A methionine on a strand, near a helix bearing acidic side chains, marks the binding site on this target, a phosphate ABC transporter substrate-binding protein from Undibacterium (possibly just one domain of it). The binder is a nanobody. Every structure and effect described here is computed, and none has been confirmed by experiment.

Target sequence: MKALCHLILCLGFWGCCHAAQADLVVIANPQSGIEKLSKDEVINLYMGRNRKLASGMNAMPLDMTAANTEKAKFYALLVNKNLPEINSYWARLMFSGQGSPPMQVESADEVMDIVSSNKAAIGYIERKKLDKRVRMIYDPTQ

Starting nanobody: EVQLVESGGGVVQPGGSLRLSCVASRIGYTLSTTAWYRQTPGNQRDWLATITRSGETLYADSVKGRFTVSRDNAKNTVYLQMNSLRPEDTALYYCRDNSDDYWGQGTLVTVSS

Co-folded model of the target and the binder:
Amino acid sequence: MKALCHLILCLGFWGCCHAAQADLVVIANPQSGIEKLSKDEVINLYMGRNRKLASGMNAMPLDMTAANTEKAKFYALLVNKNLPEINSYWARLMFSGQGSPPMQVESADEVMDIVSSNKAAIGYIERKKLDKRVRMIYDPTQ
Amino acid sequence: EVQLVESGGGVVQPGGSLRLSCVASRIGYTLSTTAWYRQTPGNQRDWLATITRSGETLYADSVKGRFTVSRDNAKNTVYLQMNSLRPEDTALYYCRDNSDDYWGQGTLVTVSS
């Protein structure tokens, strides 16, 4: 009797922990000319392997600061790497003069502001923050 | 908690120039990544430009080529140089450090003939 009630309480508590988790999407300006990017195209932009959008504009991929928990989730989903590995990757490229990391911003609101106002900007945000100012161009859950 | 203070606004004719300044209200606070916004009555704030601590810059399409964001880390100051001003640039202008959730009073720019 008491042991069964205890198990039910644990299941109930665990069910409360299933609240909506952050679900990241990659966004671009609606006037960028981009409708969809593949995973490899997103990787190439964020890892500095490709510096241009298909339109010919210089790409401006936006990143978060390390204090933002979405950053770690993004790179784990995109390239299966933790943040120290990403930092080491960029340290090597910067030291050899082969590239610079994406510009870092602090919040999803800033990402939305920049992407909605700059056709070359690409960013990542939680899906729940998506609105008509921007277009989703990559969904890592599909 | 930390409030940024904007200055340098004023009244200018179309085609004129202004330089805005952004400083921290707290002594010892070092500006990090800093952005400029503007707002007209009844509208949302529009992002204009961002400058990182290392000096990387990014601009809204609407002001690219006319506005220049810069910083002087020795003075702990960020600037917005506005050239070729148009009547539609009339607004309250704000700067924001990424760590601050509050907006200051801004500095008013009026472009009119």
């Amino acid at each position: 009797m008491k042991a069964l009630c205890h198990l039910i309480l644990c299941l109930g508590f665990w069910g409360c922990c299933h609240a909506a988790q952050a679900d990241l999407v990659v966004i671009a300006n609606p006037q960028s000319g981009i409708e969809k990017l593949s995973k490899d195209e997103v990787i190439n932009l964020y890892m500095g392997r490709n510096r241009k959008l298909a339109s010919g504009m210089n790409a401006m991929p936006l990143d978060m600061t390390a204090a933002n928990t979405e950053k770690a989730k993004f790179y784990a989903l995109l390239v299966n790497k933790n943040l120290p590995e990403i930092n080491s990757y960029w340290a090597r490229l910067m030291f050899s003069g082969q590239g610079s990391p994406p510009m870092q911003v602090e919040s999803a609101d800033e990402v939305m502001d920049i992407v909605s106002s700059n056709k070359a900007a690409i960013g990542y945000i939680e899906r729940k923050k998506l609105d008509k100012r921007v277009r989703m161009i990559y969904d890592p859950t599909q | 908690e930390v409030q940024l203070v904007e200055s340098g606004g004023g009244v200018v004719q179309p085609g004129g120039s202004l330089r805005l300044s952004c400083v921290a209200s707290r002594i010892g606070y070092t500006l990090s990544t800093t952005a400029w916004y503007r707002q007209t009555p009844g509208n949302q704030r529009d992002w204009l430009a961002t400058i990182t601590r290392s000096g990387e810059t990014l601009y809204a399409d609407s002001v690219k080529g006319r506005f220049t964001v810069s910083r002087d880390n020795a003075k702990n100051t960020v600037y917005l140089q506005m050239n070729s001003l148009r009547p539609e640039d009339t607004a309250l202008y704000y700067c924001r450090d990424n760590s601050d959730d509050y907006w200051g009073q801004g500095t008013l720019v009026t472009v009119s003939s």

Numbering runs sequentially along each chain and follows no antibody scheme. At the outset, the nanobody's CDR2 loop lies against target Met60, Met103 and Ile114, its framework residues Tyr37 and Trp47 meet the helix around target Asp113, and CDR3 reaches target Glu106. Each step edits the parent, meaning the best design so far, and is compared with it.

## Step 1: positions 33 and 56

Binder Thr33 in CDR1 grazes target Gln104, and Glu56 in CDR2 grazes target Met103. What happens to predicted binding if we go with Thr33→Leu/Glu56→Tyr?

Result: It gets much weaker, and the parent stays.

The variant has no reliable pose, so its contacts cannot be read. Both replacements are bulkier and more hydrophobic, but their effects cannot be separated.

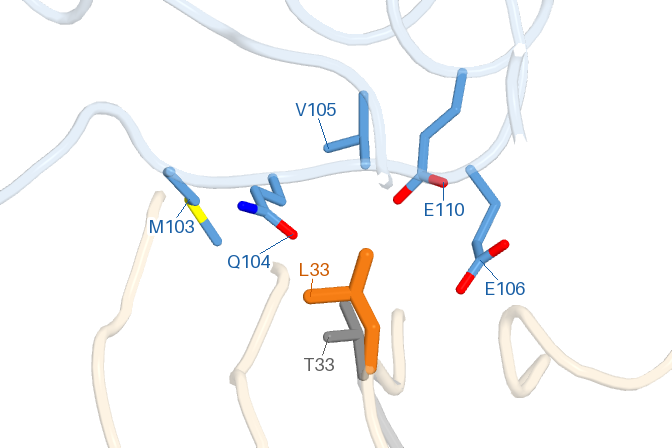
Thr33→Leu laid onto the parent's pose near target Gln104 and Glu106, with the old side chain gray, the new one orange and target residues blue. Here and below, any dashes link polar atoms that lie close in one sampled model; a bond that most other predictions lack is treated as absent in the text.

## Step 2: methionine at 56

Binder Glu56 sits at the edge of target Met103. Glu56→Met: keep or toss, going by predicted binding?

Result: Toss; it worsens sharply.

Again the complex cannot be placed with confidence. A greasy side chain beside a methionine sounds sensible, but this position may prefer a polar group.

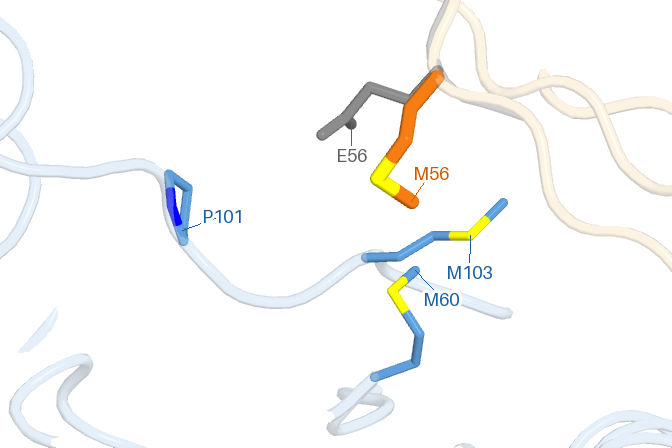
Glu56→Met laid onto the parent's pose, with target Met60, Pro101 and Met103.

## Step 3: lysine at 56

Glu56→Lys reverses the charge of the binder residue that brushes target Met103. How does this variant fare against the parent in the prediction?

Result: It fares far worse and is dropped.

No dependable pose emerges to show why. Lysine is polar at its tip, so polarity alone is apparently not enough; length or charge may matter too.

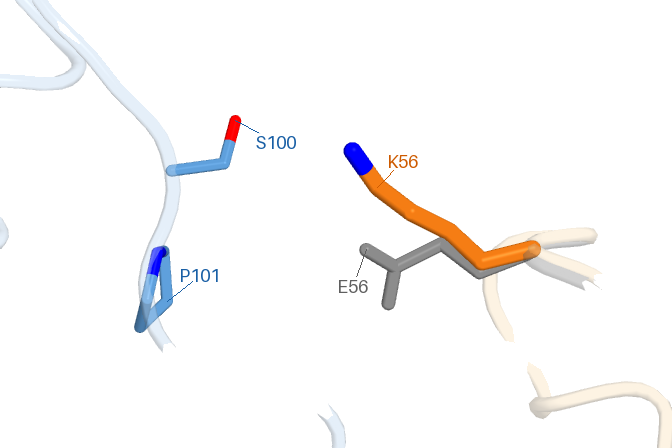
Glu56→Lys laid onto the parent's pose, with target Ser100 and Pro101.

## Step 4: asparagine at 52

Binder Thr52 in CDR2 rests against target Met103. Is Thr52→Asn likely to harm predicted binding?

Result: No, it looks highly beneficial, and the variant becomes the parent.

Asn52 still rests on Met103. Binder Asn98 gains contact with target Glu110, while binder Thr50 loses Met103. Asparagine's amide reaches farther than threonine's hydroxyl and may suit the exposed backbone of a strand, although these contacts do not fully explain so large a gain.

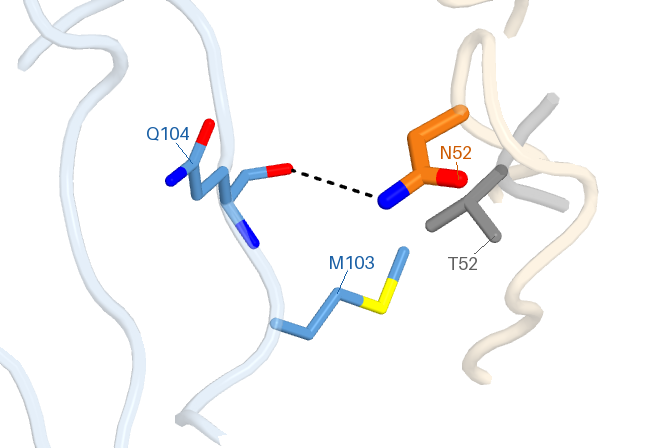
Thr52→Asn, with target Met103 and Gln104.

## Step 5: positions 53 and 59

In CDR2, Arg53 forms a salt bridge with target Glu106, and the backbone of Tyr59 hydrogen-bonds to target Asn118. If you tried Arg53→Tyr/Tyr59→His, what would you anticipate for modelled binding?

Result: A decline, so the parent stands.

His59 keeps the backbone bond, but Tyr53 finds no lasting partner, and binder Asn98 lets go of target Glu110. Losing a positive charge beside this acidic patch is a plausible cause, though neither edit is tested alone.

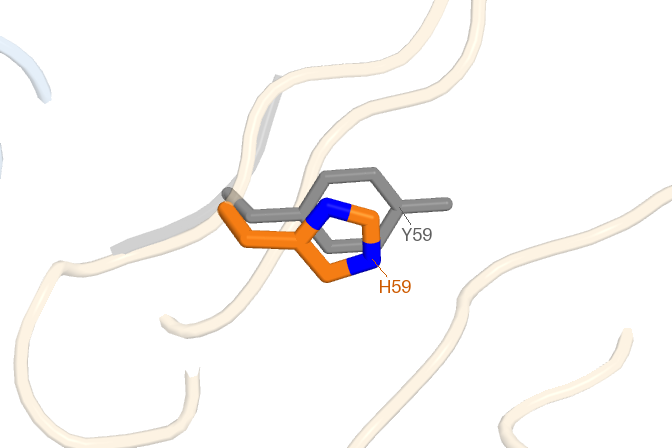
Tyr59→His, with no target residue close enough to be drawn.

## Step 6: positions 58 and 99

Binder Leu58 in CDR2 sits among target Met60, Met103 and Ile114, while Ser99 in CDR3 hydrogen-bonds to target Glu106. What does Leu58→Ile/Ser99→Ala do to predicted binding?

Result: It improves greatly, and both edits carry forward.

Ile58 keeps those hydrophobic neighbors and adds target Asn118. Ala99 lies against Glu106 without a hydrogen bond. Isoleucine branches closer to the backbone than leucine and may fit this patch more snugly, but the credit belongs to the pair.

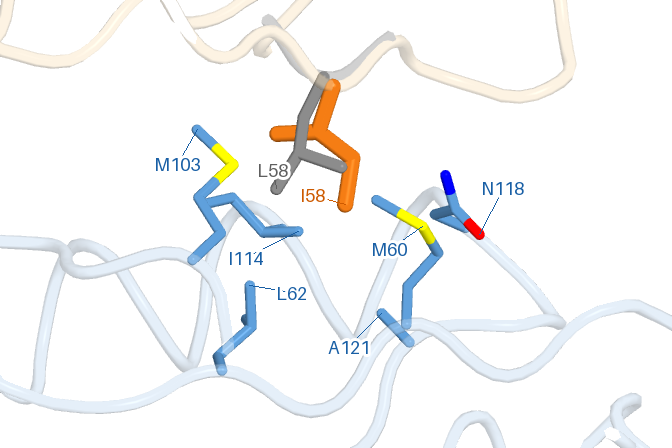
Leu58→Ile, with target Met60, Met103, Ile114 and Asn118.

## Step 7: positions 32 and 59

Binder Ser32 in CDR1 only skims target Glu106, and Tyr59 holds target Asn118 through its backbone. Ser32→Asn/Tyr59→Arg: keep or toss, as far as computed binding goes?

Result: Toss; it worsens.

Both new residues make the same contacts as the old ones, yet the salt bridge from binder Arg53 to Glu106 disappears. The cost may be indirect, through a small shift in the loops.

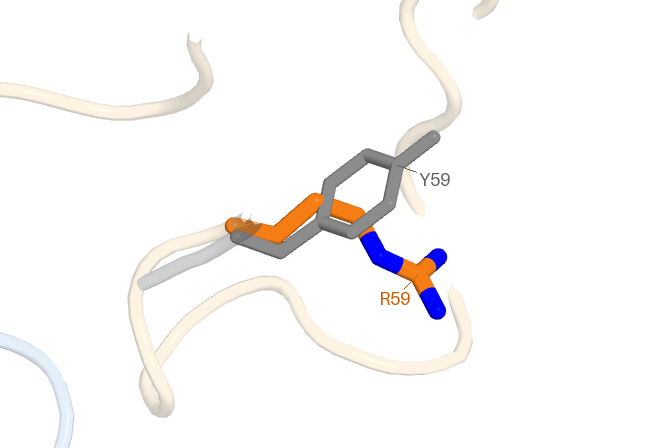
Tyr59→Arg, with no target residue near enough to be drawn.

## Step 8: serine at 52, leucine at 58

In the current parent, Asn52 touches target Met103 and hydrogen-bonds to the backbone of target Gln104. Ile58 contacts target Met60, Met103, Ile114 and Asn118. How is Asn52→Ser/Ile58→Leu predicted to fare?

Result: Far worse, and it is discarded.

Ser52 hardly reaches Met103 and misses the backbone bond, and Leu58 loses Asn118. Binder Thr33 and Arg53 also lose their hold on target Glu106. Serine is probably too short to stand in for asparagine, though the leucine may share the blame.

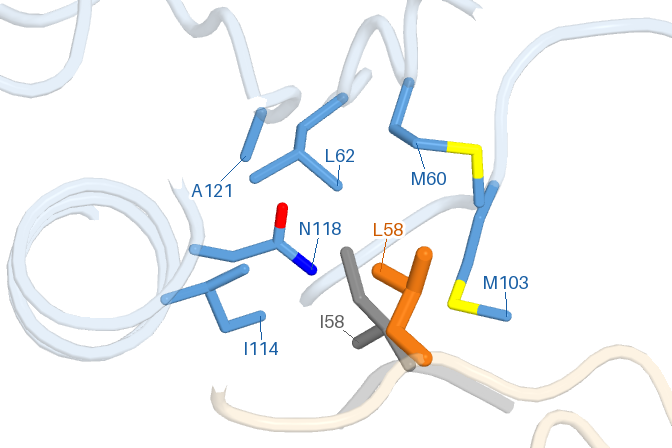
Ile58→Leu, with target Met60, Met103, Ile114 and Asn118.

## Step 9: aspartate at 54, leucine at 58

Binder Ser54 in CDR2 has no regular partner on the target, whereas Ile58 fills the patch between target Met103 and Asn118. Is Ser54→Asp/Ile58→Leu likely to be harmful to modelled binding?

Result: Yes, likely harmful; the parent is retained.

Asp54 stays clear of the target, Leu58 again misses Asn118, and binder Asn52 loses its bond to target Gln104. Leucine's shape may unsettle CDR2, or the added negative charge may be unwelcome at an acidic site.

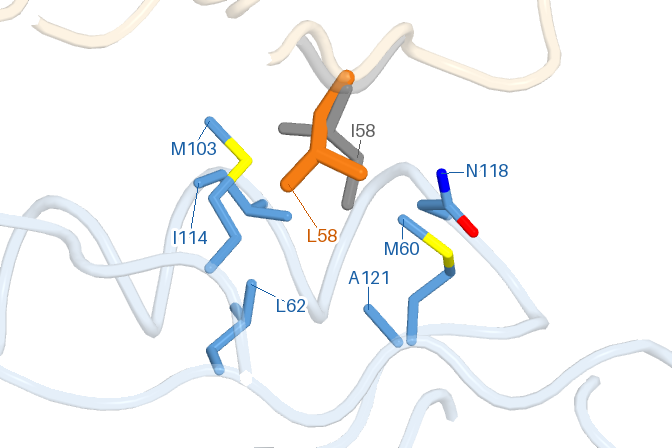
Ile58→Leu, with target Leu62, Met103, Ile114 and Asn118.

## Step 10: threonine at 52, leucine at 58

Binder Asn52 bonds to the backbone of target Gln104, and Ile58 reaches target Asn118. If you restored both starting residues with Asn52→Thr/Ile58→Leu, what would you expect of predicted binding?

Result: A steep decline, so neither edit is kept.

Both residues still touch target Met103, but the Gln104 bond, the Asn118 contact and the salt bridge from binder Arg53 to target Glu106 all go. Since Ala99 remains, it apparently cannot sustain the earlier gains by itself.

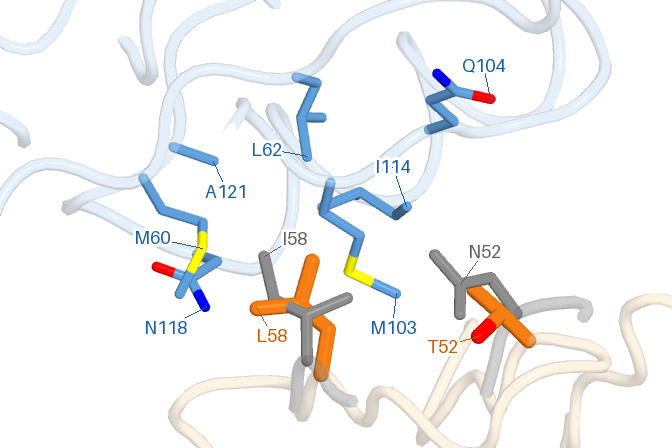
Asn52→Thr/Ile58→Leu, with target Met60, Met103, Gln104, Ile114 and Asn118.

## Step 11: methionine at 58

Binder Ile58 spans target Met60 and Met103 on the strands and Ile114 and Asn118 toward the helix end. What happens to computed binding with Ile58→Met alone?

Result: It gets weaker, and isoleucine stays.

Met58 keeps both methionines but trades Ile114 and Asn118 for target Val105, and binder Asn52 loses its contacts with Met103 and Gln104. This single edit suggests that the patch needs a particular shape as well as hydrophobicity.

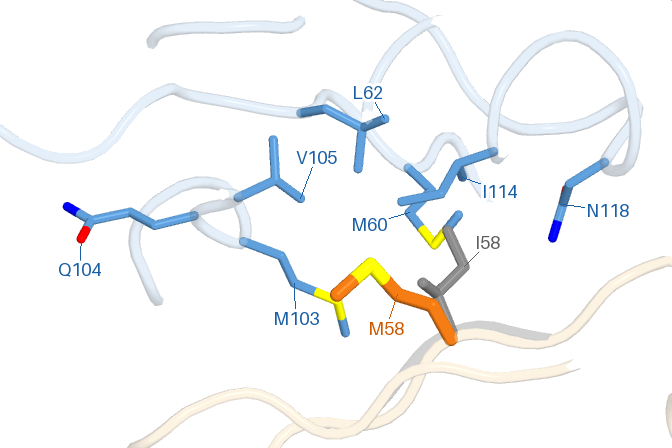
Ile58→Met, with target Met60, Met103, Val105, Ile114 and Asn118.

## Step 12: arginine at 52, methionine at 58

Binder Asn52 and Ile58 both lean on target Met103, with Asn52 also bonded to target Gln104. Asn52→Arg/Ile58→Met: keep or toss, on predicted binding?

Result: Toss; it worsens greatly.

Arg52 touches Met103 without the backbone bond, and Met58 swaps target Ile114 and Asn118 for Leu62. Binder Thr33 leaves target Glu106, and binder Tyr37 no longer lies against target Asp113. The drop exceeds that of Met58 alone, suggesting that the long arginine adds a penalty of its own.

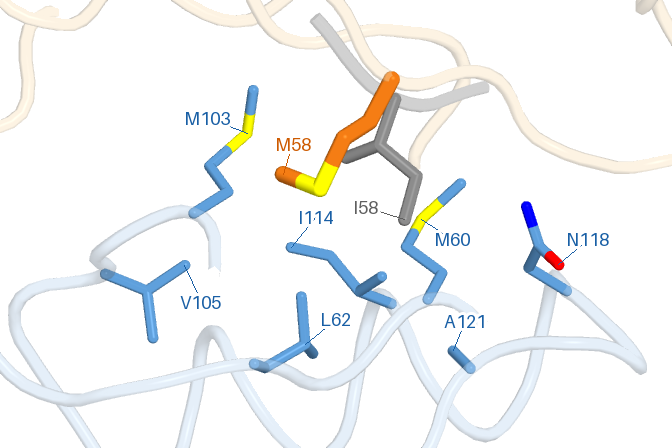
Ile58→Met, with target Met60, Leu62, Met103 and Ile114.

## Step 13: positions 56 and 98

Binder Glu56 now rests on target Met103. In CDR3, Asn98 contacts target Glu106 and Glu110, hydrogen-bonding to the latter. How does Glu56→Gln/Asn98→Thr compare with the parent in the prediction?

Result: It fares better and becomes the new parent.

Gln56 stays on Met103, and Thr98 keeps the Glu110 contacts while releasing Glu106. Binder Thr50 regains Met103, and binder Arg96 forms a salt bridge with target Asp113. Unlike tyrosine, methionine or lysine, glutamine closely preserves glutamate's shape and polar end, which may be why it is accepted. Either edit could drive the gain.

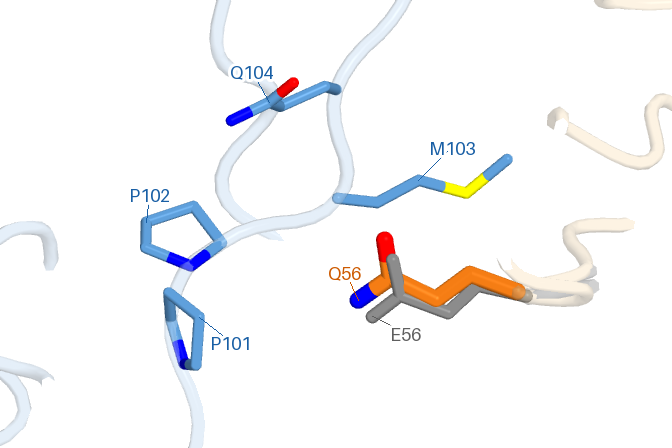
Glu56→Gln, with target Pro101, Pro102, Met103 and Gln104.

## Step 14: positions 50 and 98

Binder Thr50 in CDR2 touches target Met103, and Thr98 hydrogen-bonds to target Glu110. Is Thr50→Tyr/Thr98→Asn likely to hurt predicted binding?

Result: Yes, severely, and the parent remains.

Tyr50 adds target Val105 and Glu110 and bonds to the backbone of target Gln104, while Asn98 keeps Glu110. However, the binder's Asn52 loses Gln104, its Ile58 loses Asn118 and its Arg96 loses Asp113. The large ring may win its contacts by displacing its neighbors, although the change at 98 could also contribute.

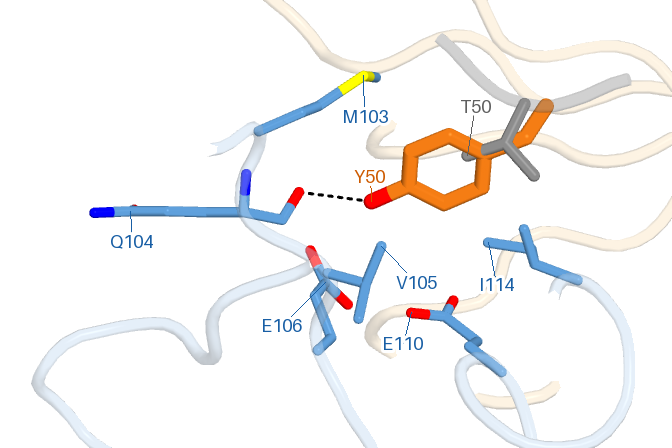
Thr50→Tyr, with target Met103, Gln104, Val105 and Glu110.

## Step 15: positions 54 and 100

Neither binder Ser54 in CDR2 nor Asp100 in CDR3 makes lasting contact with the target. What would you anticipate for modelled binding with Ser54→Gly/Asp100→Arg?

Result: Essentially no change, so the parent is kept.

Gly54 and Arg100 find no partners either. Even a charge reversal seems to matter little when the side chain does not engage the target.

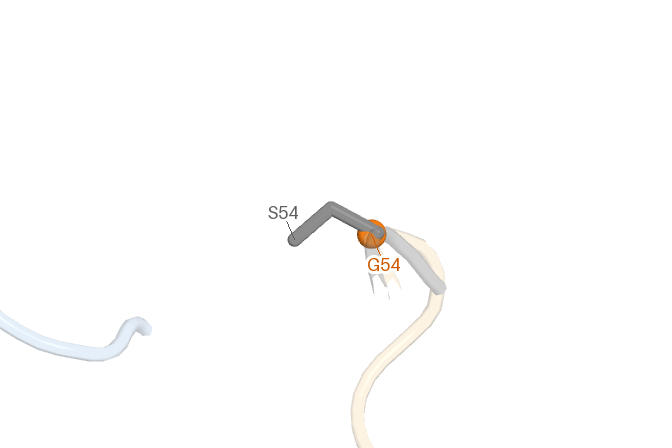
Ser54→Gly, with no target residue close enough to be drawn.

## Step 16: serine at 59

Binder Tyr59 hydrogen-bonds to target Asn118 through its backbone. What happens to predicted binding if we go with Tyr59→Ser?

Result: It is roughly unchanged, and tyrosine stays.

Ser59 makes the same bond, as histidine and arginine did. The ring appears dispensable, which hints that the losses in steps 5 and 7 came from the accompanying edits, without proving it.

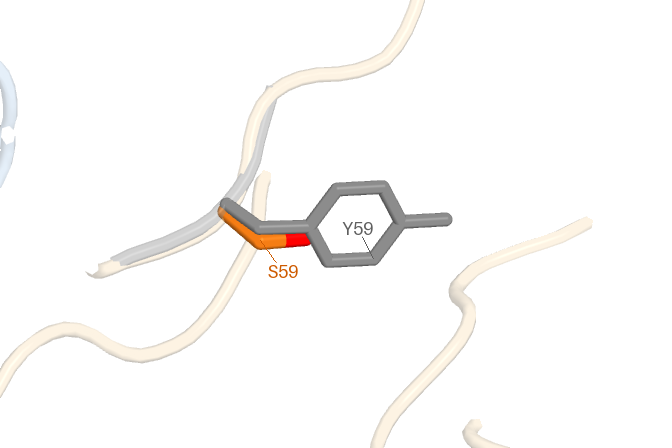
Tyr59→Ser, with no target residue near enough to be drawn.

## What the predictions favor

The best design is that of step 13, carrying Thr52→Asn/Glu56→Gln/Leu58→Ile/Asn98→Thr/Ser99→Ala. It is predicted to bind far better than the start, with a confidently modelled interface.

Final nanobody: EVQLVESGGGVVQPGGSLRLSCVASRIGYTLSTTAWYRQTPGNQRDWLATINRSGQTIYADSVKGRFTVSRDNAKNTVYLQMNSLRPEDTALYYCRDTADDYWGQGTLVTVSS

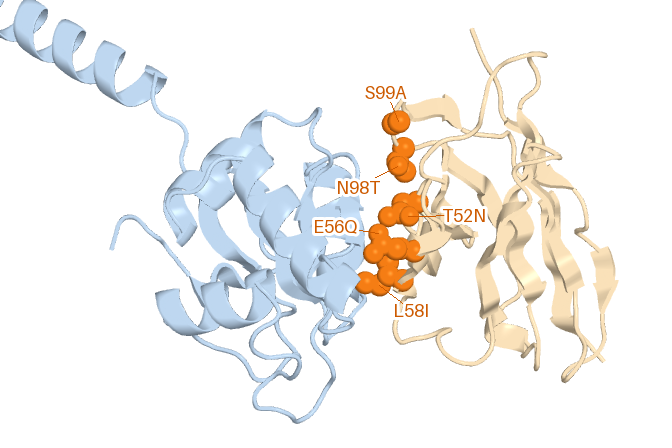
The whole final complex, with the target pale blue, the binder pale orange and the side chains that differ from the start as orange spheres.

Around target Met103, the predictions favor a closely fitted CDR2: a small threonine at 50, an asparagine at 52 that can reach the Gln104 backbone, a glutamine at 56, and an isoleucine at 58 spanning Met60, Met103, Ile114 and Asn118. Only the asparagine's benefit appears in a single-edit improvement.

The target's acidic residues are met mostly by polar or positive partners: binder Thr33 and Ala99 at Glu106, Thr98 at Glu110, and Tyr37 and Arg96 at Asp113. Binder Trp47 covers the helix, while Asp61 and the backbone at 59 hold target Ser117 to Lys119; Tyr37, Trp47 and Asp61 are never edited. Positions 54, 59 and 100 tolerate at least some substitutions.

The predictions argue against methionine or lysine at 56, methionine at 58, and giving up Asn52. On the weaker evidence of paired edits, they also disfavor leucine at 58, a bulky ring at 50 and the loss of Arg53.